The target is a GIY-YIG domain-containing protein from Fusobacterium.

Target sequence: MKYYVYFLRCEDDSIYIGISRNVEKRFQEHLEKKGAKYTKSHPVTKILFSMACESKSEALKLEYFFKSWTKKQKEKFLQKASEEWGRSLYQRKKWEAKEERKKYKKRIDRFSIL

Starting antibody Fv, numbered sequentially along each chain: VH: QVQLVQSGAEVKKPGSSVKVSCKASGGSLYKEGLSWVRQAPGQGLEWMGWILQRFWNDNYAQKFQGRVIITADESSNTAYMELNSLKSEDTAVYYCAKSVDPDGSSSLSFLLFIMAIWGQGTMVTVSS VL: DIVLTQTPLSLPVSLGDQASISCRSSQSILGSDGNSYLHWYLQKPGQSPKLLIYKVSNRASGVPDRFSGSGSGTDFTLKISRVEAEDLGVYFCSQTFNTRTITFGAGTKLELK

Co-folded model of the target and the binder:
Amino acid sequence: MKYYVYFLRCEDDSIYIGISRNVEKRFQEHLEKKGAKYTKSHPVTKILFSMACESKSEALKLEYFFKSWTKKQKEKFLQKASEEWGRSLYQRKKWEAKEERKKYKKRIDRFSIL
Amino acid sequence: QVQLVQSGAEVKKPGSSVKVSCKASGGSLYKEGLSWVRQAPGQGLEWMGWILQRFWNDNYAQKFQGRVIITADESSNTAYMELNSLKSEDTAVYYCAKSVDPDGSSSLSFLLFIMAIWGQGTMVTVSS
Amino acid sequence: DIVLTQTPLSLPVSLGDQASISCRSSQSILGSDGNSYLHWYLQKPGQSPKLLIYKVSNRASGVPDRFSGSGSGTDFTLKISRVEAEDLGVYFCSQTFNTRTITFGAGTKLELK
């Protein structure tokens, strides 16, 4: 079961960082003020970023690393990641379309491409 | 396998700047942190800062904040350390060092900052 | 900043002696993953530092088993069971627990009597 490190925006413009196995469910808990102590007094507004980790241990290490950043460093990362995600989504859509055509032909040949 | 080769020795005047290069071969500088460490003659090791290209992040020791700039060029697989407003106390050997996960399997090797691979060092002499 | 205090600063030995070097941290460097982020480097005369031991007790590739590391929390020890000529040089401990400010000990010079 994968763990995720995630960043939330709070209404006071602050950033909350946490880990979860299910970011959408955890975000809902934060919205209902059932989450962390910080987010009970700093209402969350949206999910800014999430990243899959292979284990809880890796998620905790990455969370600690991100929490050590200044707000300026966190904002720079989020901006750059958002720009990269936009490009990645476009390239993924192109790749998926190309791979779908390959998978259709490769099912006849009994191969799949990952 | 991975090797770091630094630029040659330099003699500089006080008030000038120096830019030392560190070129990697046999592996990429993109995924792992790269640190710069200096050693004044007869002295210990002093960490200056690191760059982590994967997360667009860098970090400097407070002593060097505002004087040091660490950059990297992914296309040439080369990192740089520029130290400005040189003083005689900046006379030292400057090393680049690459983080590697010695366990060999972590996707988070960049978080370890274990300096497993070192360049040969670059002597920078600051004298009037 | 996390201060690492090495003792002794100079350690004269005869070949074949056992050597022991201490590194004490001003605060705990034990991570939530159960690892202490303390590492040992050896710098031989005229050479770059080389990684010797990482995360307290793990020998880097090619490091002889006469080198061993131990400790936890704030107190760490490097031992050499039988000193050989190639072991002479300066030993530095380092911590990467605080990645915003990586620090080194002052070094311990292992030298012949």

All structures and outcomes here were predicted rather than measured, and may not reflect real binding.

## Candidate 1

The first candidate combined heavy Phe55His, Leu112Tyr and Phe113Leu; predicted binding dropped sharply. Heavy Phe55, in CDR-H2, had nestled among target Met51, Leu62, Phe65, Phe66, Trp69 and Phe77. In CDR-H3, Phe113 had rested against target Phe65, while Leu112 had grazed target Lys61.

The variant could not be placed reliably. Polar histidine plausibly suited that hydrophobic patch poorly, but no swap was isolated. The starting antibody remained the working design.

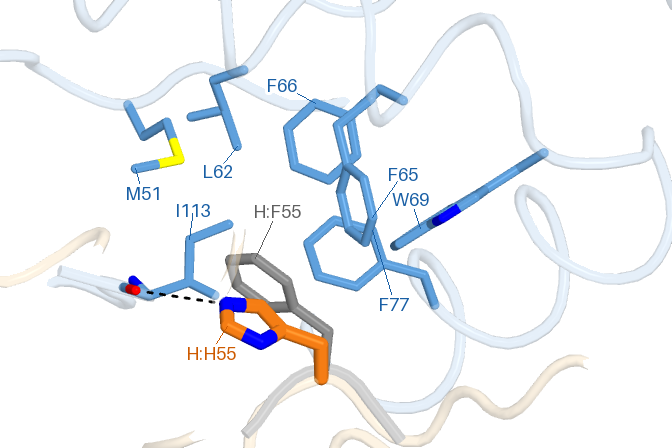
Heavy Phe55His, with the old side chain gray, the new one orange, and target residues including Phe65, Trp69 and Phe77 blue. Only one of the repeated predictions is pictured each time, with dashes for its possible hydrogen bonds; the text follows the consensus of the predictions, so the two can differ.

## Candidate 2

The predicted effect of heavy Phe110Trp and Leu111Phe with light Asp33Gly was to weaken binding. Heavy Trp110 lost the phenylalanine's contact with target Leu62, and heavy Phe111 kept target Leu62 and Phe65 but lost Lys61. Light Gly33 gave up a faint contact with that lysine, and light Arg100 lost its hydrogen bond to target Gln73. The larger CDR-H3 side chains may have fitted this helical surface less well.

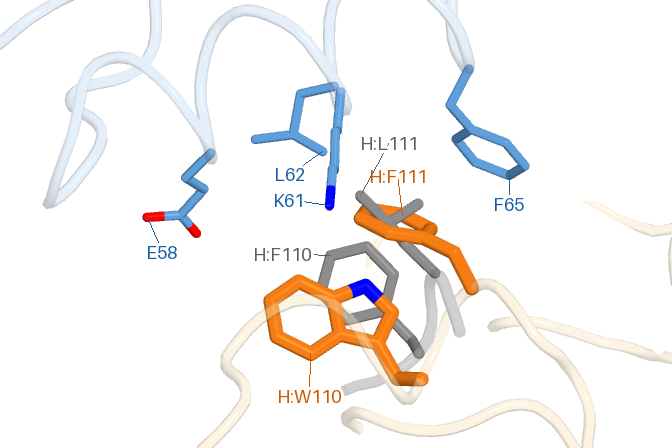
Heavy Leu111Phe and Phe110Trp with target Glu58, Lys61, Leu62 and Phe65.

## Candidate 3

With heavy Phe55Leu and light Asp33Asn and Thr99Ser, binding was expected to decrease relative to the working design. Heavy Leu55 still met target Phe65, Trp69 and Phe77 and added Leu114, but no longer reached Met51, Leu62 or Phe66. Both light positions stayed at the fringe of the interface. Leucine probably filled the patch less completely, though its share of the loss was uncertain.

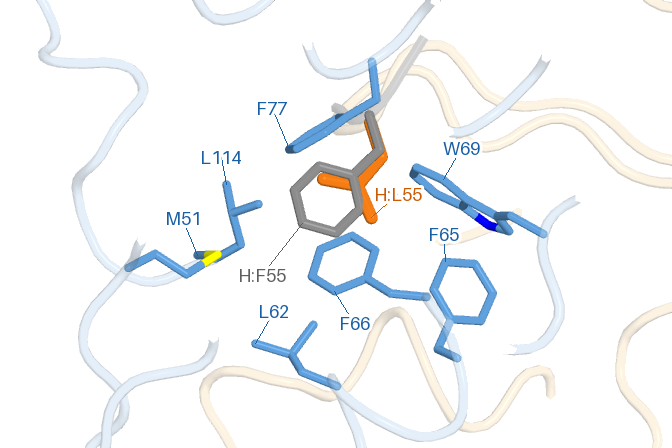
Heavy Phe55Leu with target Met51, Leu62, Phe65, Phe66, Trp69, Phe77 and Leu114.

## Candidate 4

The modeled complex suggested that heavy Phe55Leu and Trp56Tyr with light Arg100Met left binding about unchanged. Heavy Leu55 again lost target Met51 and Leu62. Heavy Tyr56 kept target Phe77 and Lys80, lost Lys76, Ala81 and Glu84, and hydrogen-bonded to Arg110. Light Met100 traded hydrogen bonds for packing against target Ser68 and Trp69. Gains may have offset losses, and the swaps were not kept.

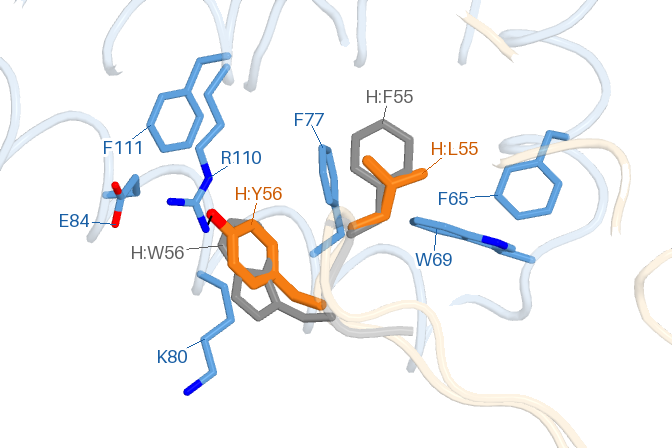
Heavy Trp56Tyr and Phe55Leu with target residues including Phe65, Phe77, Lys80 and Arg110.

## Candidate 5

Heavy Trp56Arg and Ser107Gln with light Thr99Val were predicted to be highly detrimental to binding. Heavy Trp56 had lain across target Phe77, Lys80, Ala81 and Glu84, whereas the other two residues had made only glancing contacts. No dependable pose emerged. Replacing a broad ring with a positive charge near target Lys80 was one possible cause.

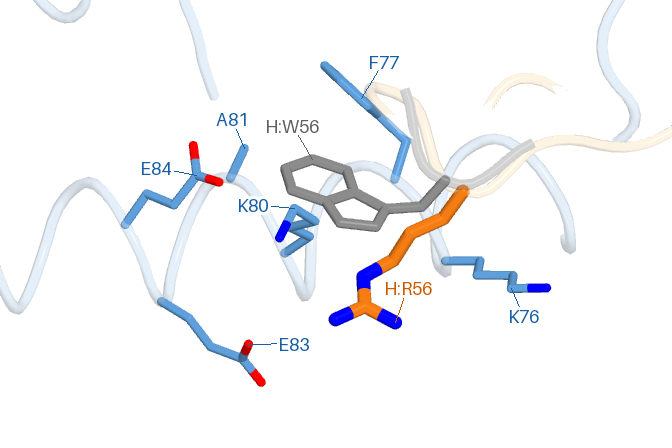
Heavy Trp56Arg with target residues including Phe77, Lys80, Ala81 and Glu84.

## Candidate 6

Heavy Asn57Leu, Ser106Lys and Leu111Arg left the antibody a much weaker predicted binder. Heavy Asn57 had touched target Trp69 and hydrogen-bonded to Gln73, while heavy Ser106 had skimmed target Glu58. Heavy Leu111 had sat against target Lys61, Leu62 and Phe65, where arginine might bury a charge beside a like one. The new pose was too uncertain to confirm this.

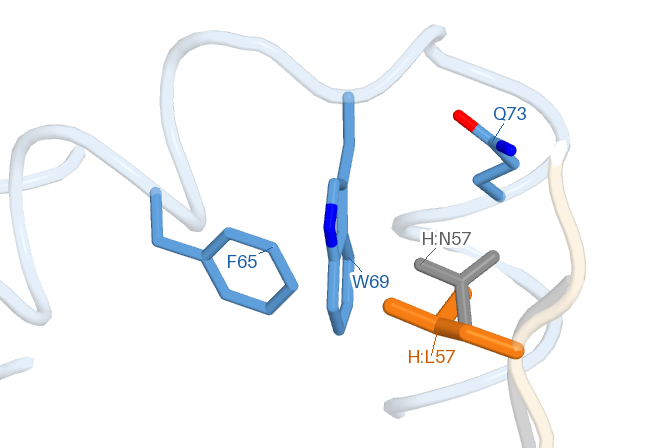
Heavy Asn57Leu laid onto the earlier design's pose, with target Phe65, Trp69 and Gln73.

## Candidate 7

Heavy Ser107Pro was tried alone; modeled binding held steady. Serine and proline each just brushed target Glu58, suggesting that this CDR-H3 position tolerated a stiffer residue without benefiting. The working design stayed as it was.

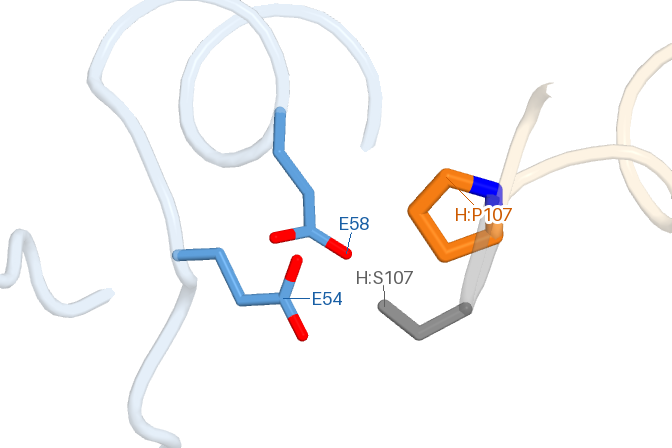
Heavy Ser107Pro with target Glu54 and Glu58.

## Candidate 8

What heavy Leu112Asp did to predicted binding was strengthen it. Leucine had hardly reached target Lys61, but aspartate formed a salt bridge with it, and this charge pairing probably drove the gain. Heavy Leu108 also gained contact with target Leu62. Heavy Asn57 moved its hydrogen bond from target Gln73 to Trp69, and heavy Asn59 bonded to the glutamine instead. This became the working design.

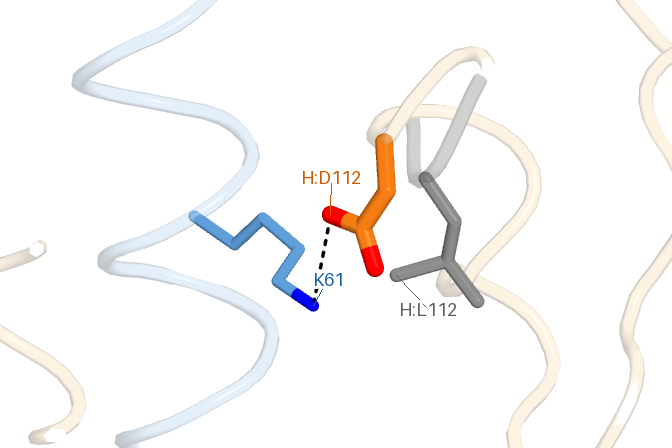
Heavy Leu112Asp with target Lys61.

## Candidate 9

Once heavy Asp103Asn and light Ser32Phe and Phe97Lys were added, binding was expected to increase. In CDR-L1, Ser32 had made no lasting contact, whereas Phe32 lay against target Leu60, Lys61 and Tyr64. Heavy position 103 stayed out of contact, light position 97 still only grazed target Tyr64, and light Arg100 lost its hydrogen bond to the backbone of target Ser68.

The new aromatic packing was the likeliest explanation, although it was not tested alone. All three swaps were carried forward.

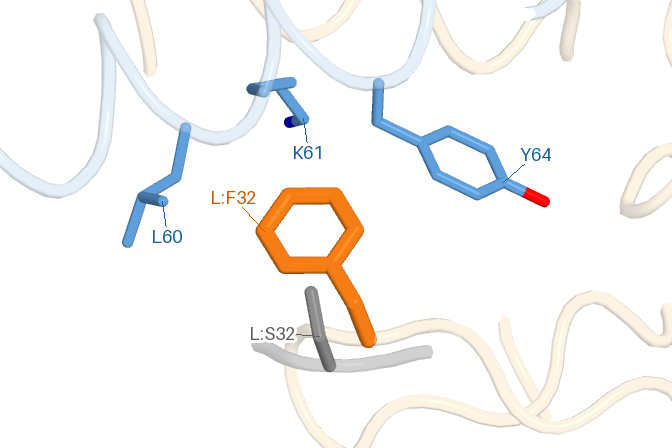
Light Ser32Phe with target Leu60, Lys61 and Tyr64.

## Candidate 10

The model suggested that heavy Pro102Val, Leu108Ala and Ser109Asp loosened binding. Heavy Leu108 had spanned target Glu58, Lys61 and Leu62; alanine kept only the lysine, adding a backbone hydrogen bond to it. Heavy position 102 still lacked steady contact, and heavy Asp109 formed no salt bridge. Lost packing, or a loop made floppier without proline, may have been responsible.

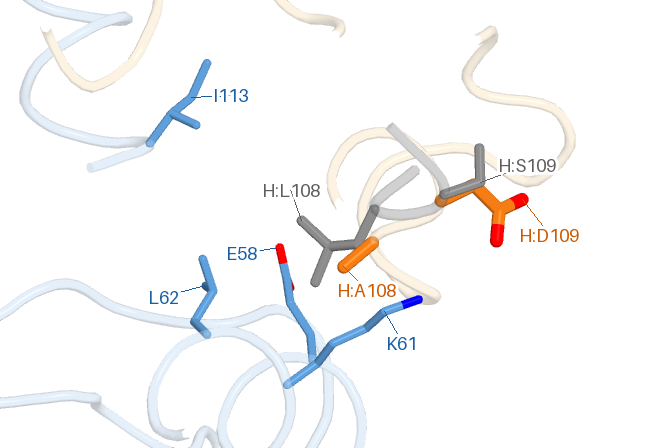
Heavy Leu108Ala and Ser109Asp with target Glu58, Lys61, Leu62 and Ile113.

## Candidate 11

Heavy Leu111Val alone was predicted to be detrimental to binding. The shorter side chain kept target Phe65 but lost Lys61 and Leu62. Among other changes, heavy Phe55 slipped off target Phe65 and heavy Tyr30 gained a hydrogen bond to target Arg110. The lost packing apparently outweighed the gains, and the candidate was set aside.

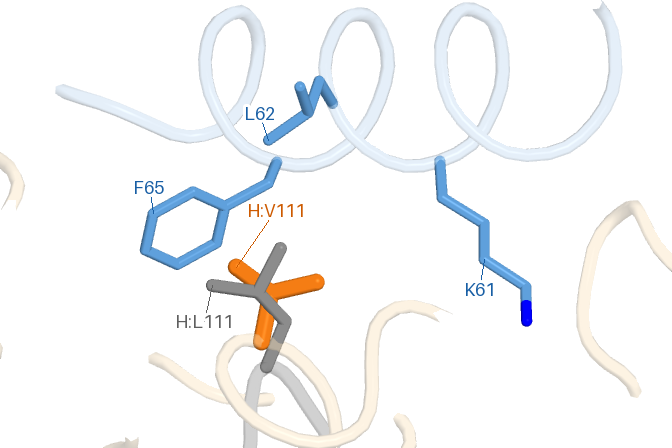
Heavy Leu111Val with target Lys61, Leu62 and Phe65.

## Candidate 12

Heavy Asn57Val and Leu111Val with light Thr99Leu made the antibody a stronger predicted binder. Heavy Val57 exchanged a hydrogen bond to target Trp69 for nonpolar contact with Trp69 and Gln73. Light Leu99, in CDR-L3, settled against target Phe65, which threonine had only skimmed. Heavy Val111 retained just target Lys61.

Since heavy Leu111Val had been unfavorable alone, the gain probably came from one or both of its companions, or from the combination. All three entered the working design.

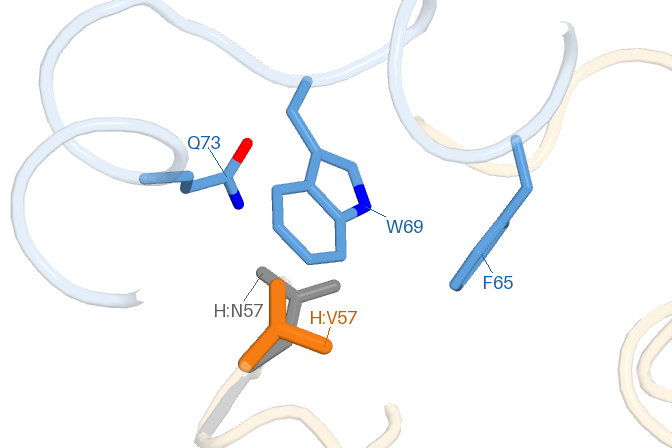
Heavy Asn57Val with target Phe65, Trp69 and Gln73.

## Candidate 13

Light Gly31Arg was tried next; computed binding stayed level. Glycine had made no stable contact, while arginine leaned on target Tyr64, and light Lys97 gained a backbone hydrogen bond to that tyrosine. The contacts did not explain why no benefit followed, and the swap was not kept.

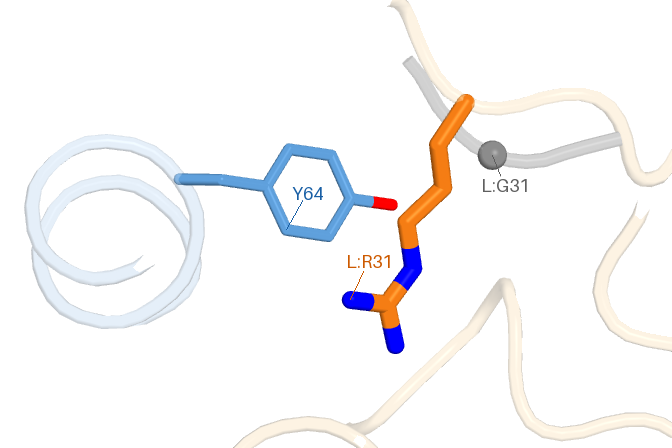
Light Gly31Arg with target Tyr64.

## Candidate 14

The effect of heavy Phe55Gln was to weaken predicted binding greatly. Of the hydrophobic patch, glutamine touched only target Met51. The antibody shifted, pulling heavy Leu52 off target Phe65 and heavy Trp56 off target Phe77 and Lys80. This single swap suggested that the ring anchored CDR-H2 in a way a polar amide could not.

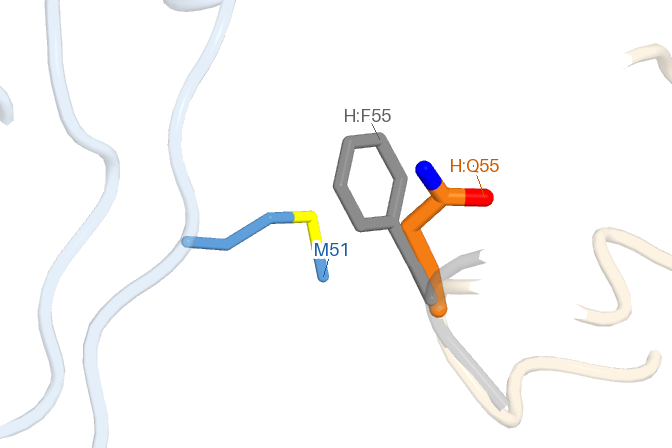
Heavy Phe55Gln with target Met51, the old binder laid onto the new pose.

## Candidate 15

With heavy Phe55Val, binding was expected to fall below that of the working design. Valine reached only target Met51 and Phe66, and the pose moved again. New salt bridges, from heavy Lys31 to target Glu54 and heavy Arg54 to target Glu58, apparently did not compensate. The loss was smaller than with glutamine, suggesting that both hydrophobicity and size mattered.

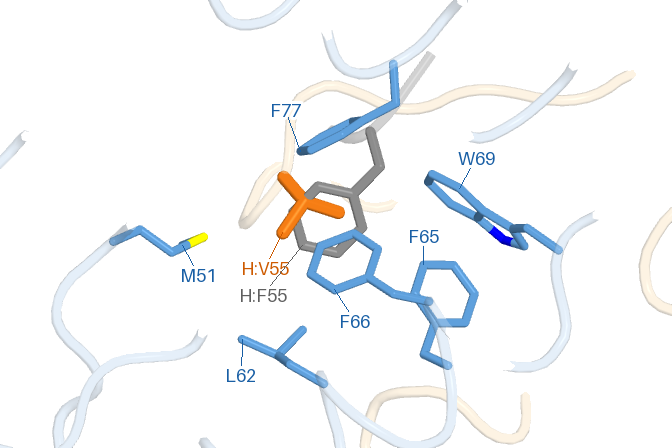
Heavy Phe55Val with target Met51, Leu62, Phe65, Phe66, Trp69 and Phe77.

## The resulting design

Candidate 12 was the best overall, with far better predicted binding than the start. It carried heavy Asn57Val, Asp103Asn, Leu111Val and Leu112Asp, and light Ser32Phe, Phe97Lys and Thr99Leu.

Final sequence: VH: QVQLVQSGAEVKKPGSSVKVSCKASGGSLYKEGLSWVRQAPGQGLEWMGWILQRFWVDNYAQKFQGRVIITADESSNTAYMELNSLKSEDTAVYYCAKSVDPNGSSSLSFVDFIMAIWGQGTMVTVSS VL: DIVLTQTPLSLPVSLGDQASISCRSSQSILGFDGNSYLHWYLQKPGQSPKLLIYKVSNRASGVPDRFSGSGSGTDFTLKISRVEAEDLGVYFCSQTKNLRTITFGAGTKLELK

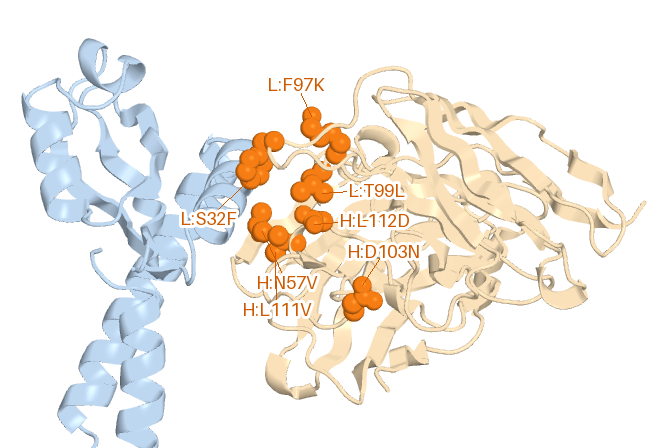
The final complex, with the target pale blue, the binder pale orange and side chains changed from the start as orange spheres.

The predictions favored a large aromatic anchor, heavy Phe55, in the target's hydrophobic patch, with heavy Trp56 alongside on target Phe77 and Lys80. Target Phe65 suited nonpolar partners, supplied by heavy Trp50, Leu52 and Phe113 and light Leu99. An acidic side chain at heavy 112, paired with target Lys61, was the only improvement shown by a single swap. An aromatic at light 32, a small hydrophobe at heavy 57, and leucines at light 99 and heavy 108 were supported only by combined swaps.

The predictions argued most clearly against polar or small residues at heavy 55, and against shortening heavy Leu111 without other changes. Less certainly, they disfavored arginine at heavy 56 or 111 and extra bulk at heavy 110 and 111. Predicted binding improved when the aromatic anchor stayed intact and little-used positions around it gained side chains that matched the target surface.